# Reshaping a minibinder for a Chloroflexota transcriptional repressor

The target is a transcriptional repressor from Chloroflexota: MSCGQKLIAELRRQGYRLTPQREMIVEAVAHAGRHITAEEVLELVRTHSSAVNVATVYRTLELLARLGLVSRADLGGGSVTYACQAHGHHGHLVCTRCGTVTEVDSEAFATLEEQLRESFGFAPAARHFAVHGLCAGCRAELAQEAPQAPEPSPAACTE

The starting design is an 84-residue minibinder: SFIMERLKKEYNGAIIPAKSPKEVLQIIKKEMEKRGVEVESAFYDKKGGVFLIFYIDEEGRDELLLAEVSKEEENKYRVEILDD

In silico complex, binder last:
Amino acid sequence: MSCGQKLIAELRRQGYRLTPQREMIVEAVAHAGRHITAEEVLELVRTHSSAVNVATVYRTLELLARLGLVSRADLGGGSVTYACQAHGHHGHLVCTRCGTVTEVDSEAFATLEEQLRESFGFAPAARHFAVHGLCAGCRAELAQEAPQAPEPSPAACTE
Amino acid sequence: SFIMERLKKEYNGAIIPAKSPKEVLQIIKKEMEKRGVEVESAFYDKKGGVFLIFYIDEEGRDELLLAEVSKEEENKYRVEILDD
């Protein structure tokens, strides 16, 4: 069963009826394999159905996001993107050097989430986590150029 | 909902004085709240030029108001309500 068919089946299990146009939208986001904008989804669907309007695309993508079946993110530039959430809730690791985005399971942040809740009374929206830093590739390049990169200094935050 | 249908008619095709699309979004959100509409969240998708406004209707149902926004002229924005 394709990722898109799994999403369609889950929507139907929850009582949603999908028109053929909405099924194409679900398939488009599921097959993208990356973060995709509503405009990109619209373009893909319109190659098969010229009557699809932008409202249908946004409403379908937002339904999927509300149900936790896709993640909604702003990956820079002020645009909203969507990605199929293949294994539940997840966060984003954004490389500040090359711009690569790595998706990680929200369980990778579970301890941090608990500490935020207990220490600060803060309940983060795990599906919107974005952590900026350096990817493994860029760290390896910098290690070849400068063998010792400075570690972040948590003591600097005490003041 | 009578409140939202009237609001949609007022804003569809409206030209709103504002310095930015985000200011337009806040104007619409505040007007919804002033009329007693519970707004859960509101987003501006800059690339699509679309507002996404999630609200609770009179029957307690989750609803989505979609609107296109475009620059009409300096400090004026046109809003188009998107129906599905």

The site centres on a target helix bearing Ala55, Tyr58, Arg59, Glu62 and Arg66, with Arg72 and Val80 on nearby strands. The binder meets this mix of greasy and charged groups with three strands, a connecting loop and its tail. All structures and binding effects here are computed, so however plausible, they remain predictions.

Every change is made in the binder, and target residues are always marked as such.

## 1. Leu82Lys

Leu82Lys scores below the starting design, which remains the running best. Leu82, in the tail, hydrogen-bonds through its backbone to target Arg59. The candidate cannot be placed reliably, so repulsion between lysine and that arginine is only a possible cause.

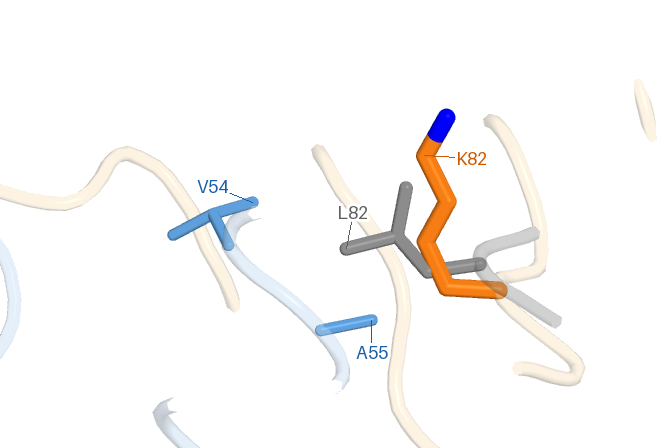
Leu82Lys beside target Val54 and Ala55, with the old side chain gray, the new one orange and target residues blue. In every panel, a dashed line is a polar contact in that particular model; the description keeps to bonds found in a majority of the models.

## 2. Leu64Asp

Leu64Asp scores about level with the running best and is not kept. On strand 4, leucine lies against target Arg59 and Glu62, with a backbone hydrogen bond to the arginine. Aspartate forms a salt bridge with that arginine instead, while contacts shift elsewhere. Gains and losses may cancel.

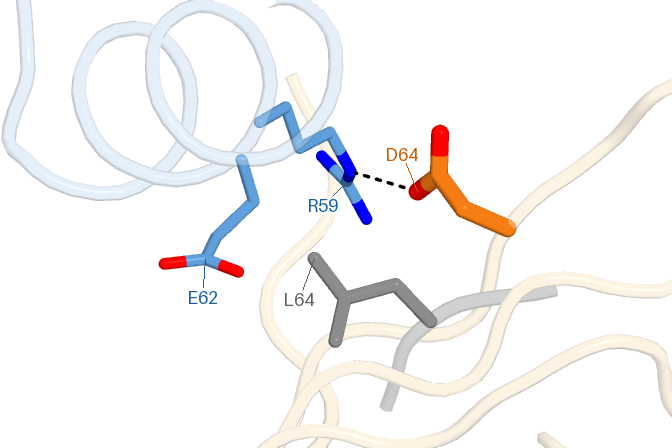
Leu64Asp with target Arg59 and Glu62.

## 3. Phe43Tyr and Asp84Gln

Together, Phe43Tyr and Asp84Gln leave predicted binding essentially unchanged, and neither is adopted. Position 43 now only grazes target Arg72, and the tail gives up a salt bridge to target Arg22 and a hydrogen bond to target Thr56. The contacts do not explain why this costs so little.

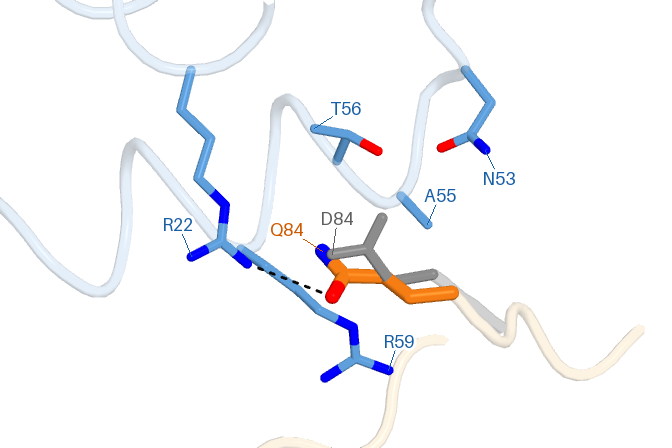
Asp84Gln with target Arg22, Thr56 and Arg59.

## 4. Phe43Trp and Leu52Tyr

The candidate with Phe43Trp and Leu52Tyr scores far below the running best. On neighbouring strands, Phe43 rests on target Arg72 and Leu52 on target Tyr58 and Glu62. No dependable complex emerges with the larger rings, and either could be crowding the interface.

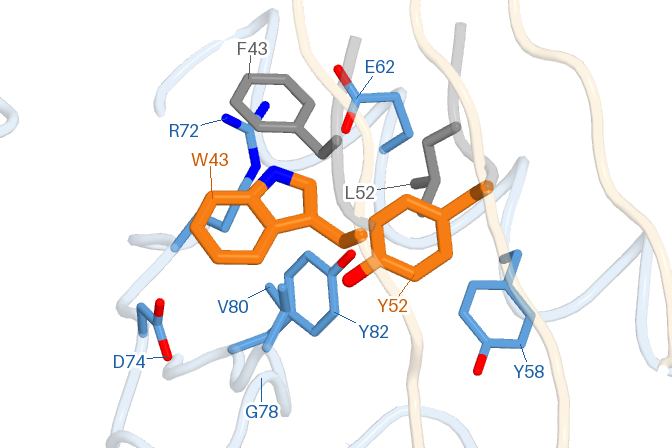
Leu52Tyr and Phe43Trp near target Tyr58, Glu62 and Arg72.

## 5. Val50Asp

With Val50Asp, the design is predicted to bind far more weakly. Valine on strand 3 gives target Tyr58 a nonpolar surface to lean on. The new arrangement is uncertain, but burying a carboxylate there would probably strip away its water without compensation.

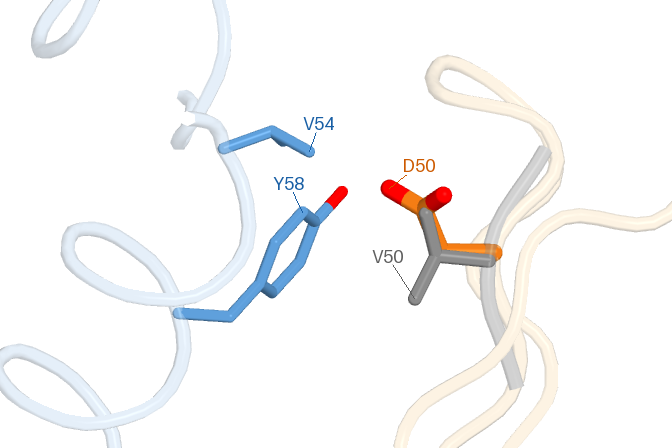
Val50Asp, laid onto the earlier design's pose, with target Val54 and Tyr58.

## 6. Leu66His

Leu66His scores far below the running best. Leu66 reaches from strand 4 to nestle among target Ala55, Tyr58 and Arg59. A flat, polar histidine likely fits this niche poorly, though the candidate's position is too uncertain to tell.

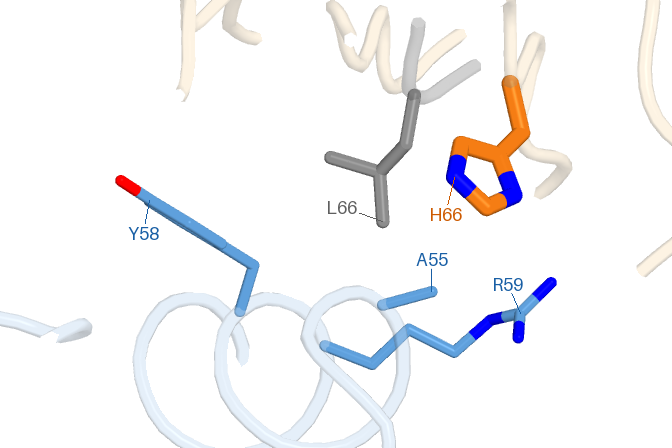
Leu66His with target Ala55, Tyr58 and Arg59.

## 7. Asp45Ile and Val50Phe

Much weaker binding is predicted for Asp45Ile with Val50Phe. Asp45, on strand 2, hydrogen-bonds to target Tyr58 and the backbone of target Val80. An isoleucine side chain can make neither bond, and phenylalanine adds bulk beside the same tyrosine. No clear binding mode results, and either change could be responsible.

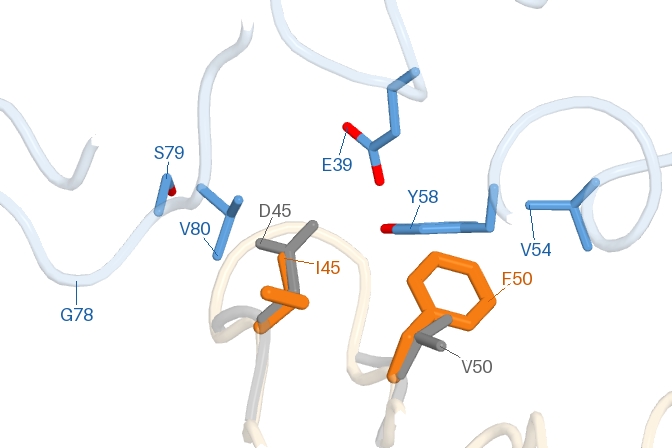
Asp45Ile and Val50Phe, laid onto the earlier design's pose, with target Tyr58 and Val80.

## 8. Asp45Glu and Leu66Met

Pairing Asp45Glu with Leu66Met puts the candidate far below the running best. Both changes preserve chemical character, yet the binder finds no settled placement. Exact length and shape may matter around target Tyr58, which both original residues touch.

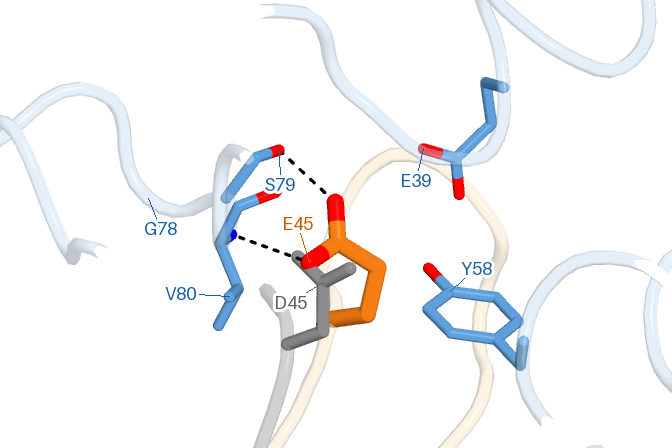
Asp45Glu with target Tyr58, Ser79 and Val80.

## 9. Lys47Ser

Lys47Ser scores above the starting design and becomes the running best. Serine touches target Thr37 and Ser79 from the loop, just as lysine does, while Asp84 loses its hydrogen bond to target Thr56. These contacts do not explain the gain, though shedding a positive charge may suit an arginine-rich site.

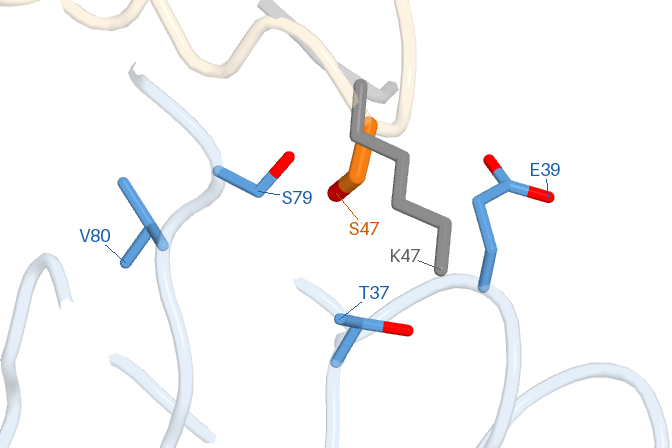
Lys47Ser with target Thr37 and Ser79.

## 10. Glu68Trp and Leu82Trp

Adding Glu68Trp and Leu82Trp gives a candidate predicted to bind more weakly. Trp68 covers target Val54 and Ala55, where glutamate makes little contact. Trp82 still touches that valine but lacks the backbone hydrogen bond to target Arg59, and Phe43 and Ser47 lose contacts. Bulk at one edge may lift another.

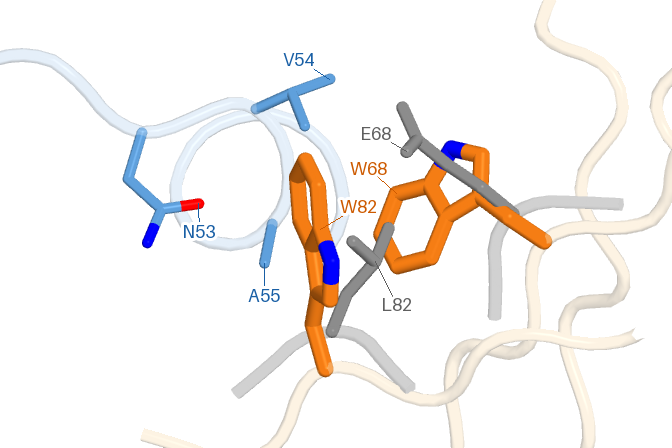
Leu82Trp and Glu68Trp with target Asn53, Val54 and Ala55.

## 11. Phe54Trp and Asp83Glu

With Phe54Trp and Asp83Glu, the design is predicted to bind more tightly, and both carry forward. On strand 3, Trp54 keeps phenylalanine's contact with target Glu62, adds a hydrogen bond to it and extends to target Arg66. The longer Glu83 forms a salt bridge with target Arg59, which aspartate hardly reaches. Elsewhere, Glu40 pairs with target Arg66 and Ser47 slips off target Ser79. Either change could supply the gain.

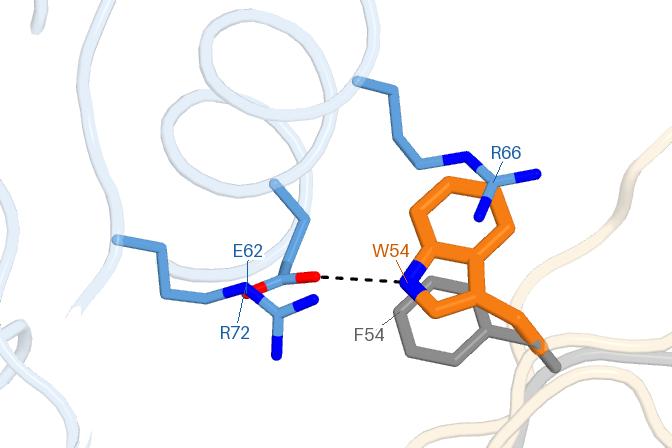
Phe54Trp with target Glu62, Arg66 and Arg72.

## 12. Ser41Glu and Phe51Leu

The candidate carrying Ser41Glu and Phe51Leu scores above the running best and replaces it. Ser41 has no lasting partner, whereas Glu41 reaches from strand 2 to form salt bridges with target Arg66 and Arg72. Position 51 makes no steady target contact in either form. Charge pairing is a plausible cause, but an indirect effect of Leu51 cannot be excluded.

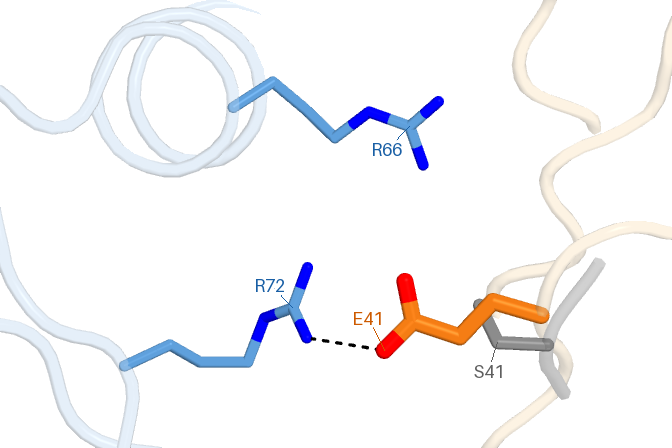
Ser41Glu with target Arg66 and Arg72.

## 13. Asp45Phe and Trp54Phe

Asp45Phe with Trp54Phe scores far below the running best. Phenylalanine side chains cannot reproduce the hydrogen bonds from Asp45 to target Tyr58 and Val80, or from Trp54 to target Glu62. Those losses may be why no trustworthy complex is predicted.

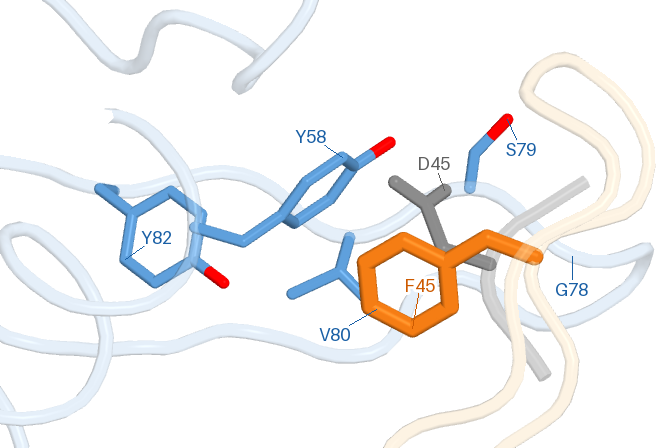
Asp45Phe with target Tyr58, Val80 and Tyr82.

## 14. Asp45Thr and Leu52Trp

Predicted binding is far weaker with Asp45Thr and Leu52Trp. Thr45 touches target Val80 but makes neither of aspartate's hydrogen bonds, while Trp52 retains leucine's partners, target Tyr58 and Glu62. The tail also loses salt bridges to target Arg22 and Arg59, suggesting that the binder sits differently.

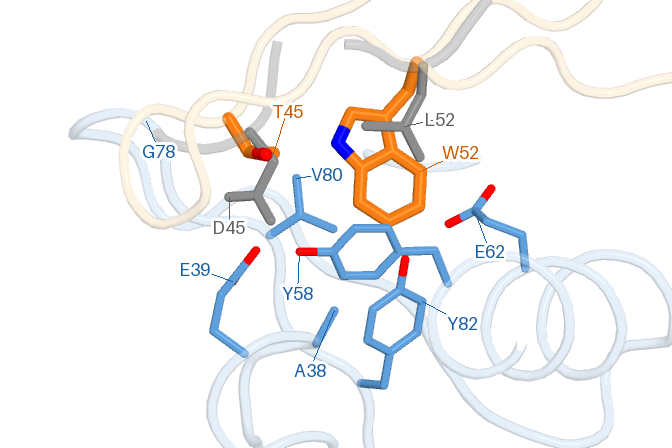
Asp45Thr and Leu52Trp with target Tyr58, Glu62 and Val80.

## 15. Phe43Gln and Glu83Gln

Phe43Gln plus Glu83Gln scores below the running best. Gln43 trades ring contact with target Arg72 for a hydrogen bond. Neutral Gln83 loses the salt bridge to target Arg59 and a backbone hydrogen bond to target Asn53. The missing ring, the missing charge or both may account for the drop.

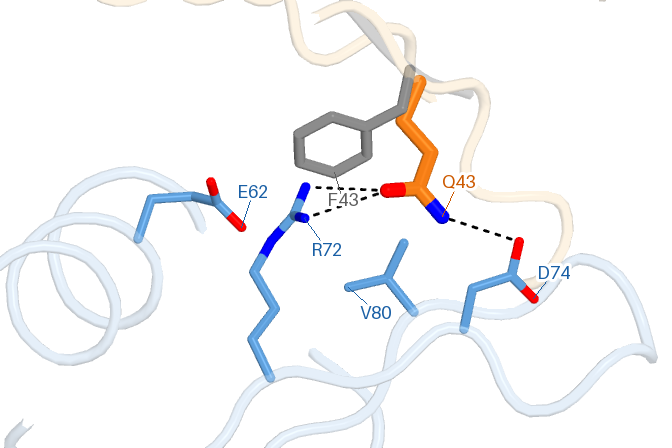
Phe43Gln with target Arg72 and Val80.

## 16. Leu64Ala

The Leu64Ala candidate is predicted to bind more weakly. Alanine keeps the backbone hydrogen bond but no longer lies against target Arg59 and Glu62, and Leu66 and Asp84 lose contacts too. Since aspartate is tolerated here in an earlier background, the position seems to need a side chain that engages the arginine, by shape or by charge.

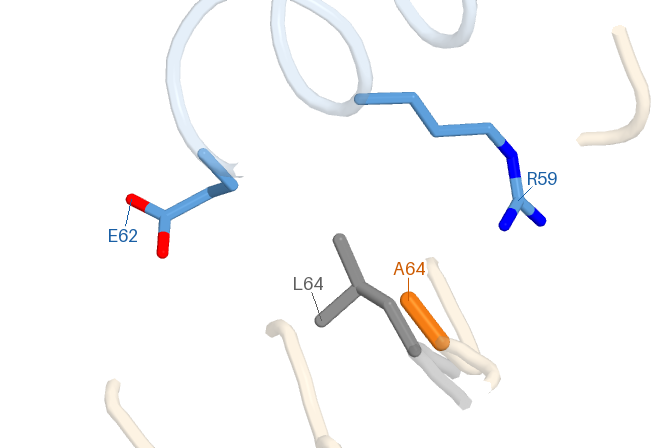
Leu64Ala with target Arg59 and Glu62.

## 17. Trp54Gln and Glu83Asp

Combining Trp54Gln and Glu83Asp leaves the candidate below the running best. Gln54 still hydrogen-bonds to target Glu62 but lacks the ring's broad contact with it and target Arg66. The shorter Asp83 loses the salt bridge to target Arg59. Surface area and reach may both contribute.

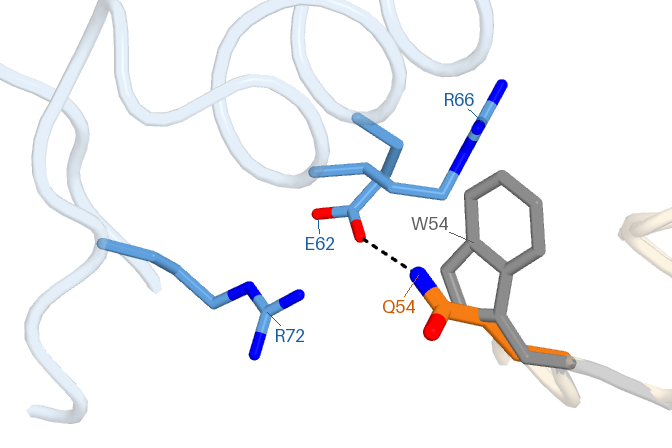
Trp54Gln with target Glu62, Arg66 and Arg72.

## The resulting design

Candidate 12 is the overall best, carrying Ser41Glu, Lys47Ser, Phe51Leu, Phe54Trp and Asp83Glu. It scores far above the start, and its interface is predicted with confidence.

Its sequence is: SFIMERLKKEYNGAIIPAKSPKEVLQIIKKEMEKRGVEVEEAFYDKSGGVLLIWYIDEEGRDELLLAEVSKEEENKYRVEILED

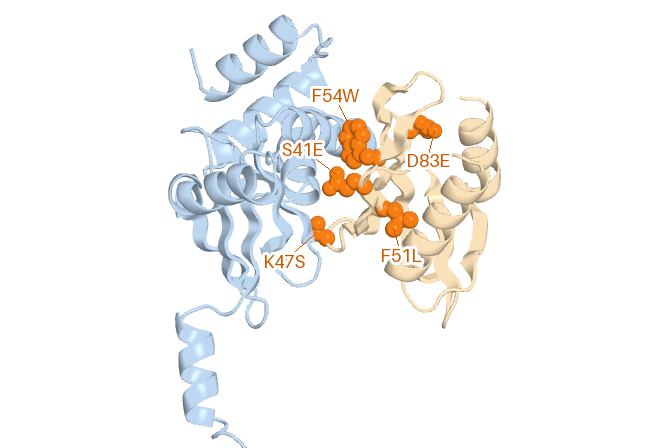
The whole final complex, with the target pale blue, the binder pale orange and side chains that differ from the start as orange spheres.

## What this target wants

The predictions favor a close fit around target Tyr58: a short, hydrogen-bonding Asp45 and aliphatic side chains at binder positions 50, 52 and 66. Single changes support Val50 and Leu66. Every candidate replacing Asp45 or Leu52 scores far lower, but each carries a second change.

Around this core, they favor acids able to reach the target's arginines, notably Glu41 and Glu83, and a broad ring with a hydrogen-bond donor at position 54, although these are only tested in pairs. Serine is preferred to lysine at position 47, and position 64 accepts leucine or aspartate better than alanine.

The predictions argue against polar replacements for Val50 or Leu66, a lysine at position 82, and extra bulk around target Val54 and Tyr58.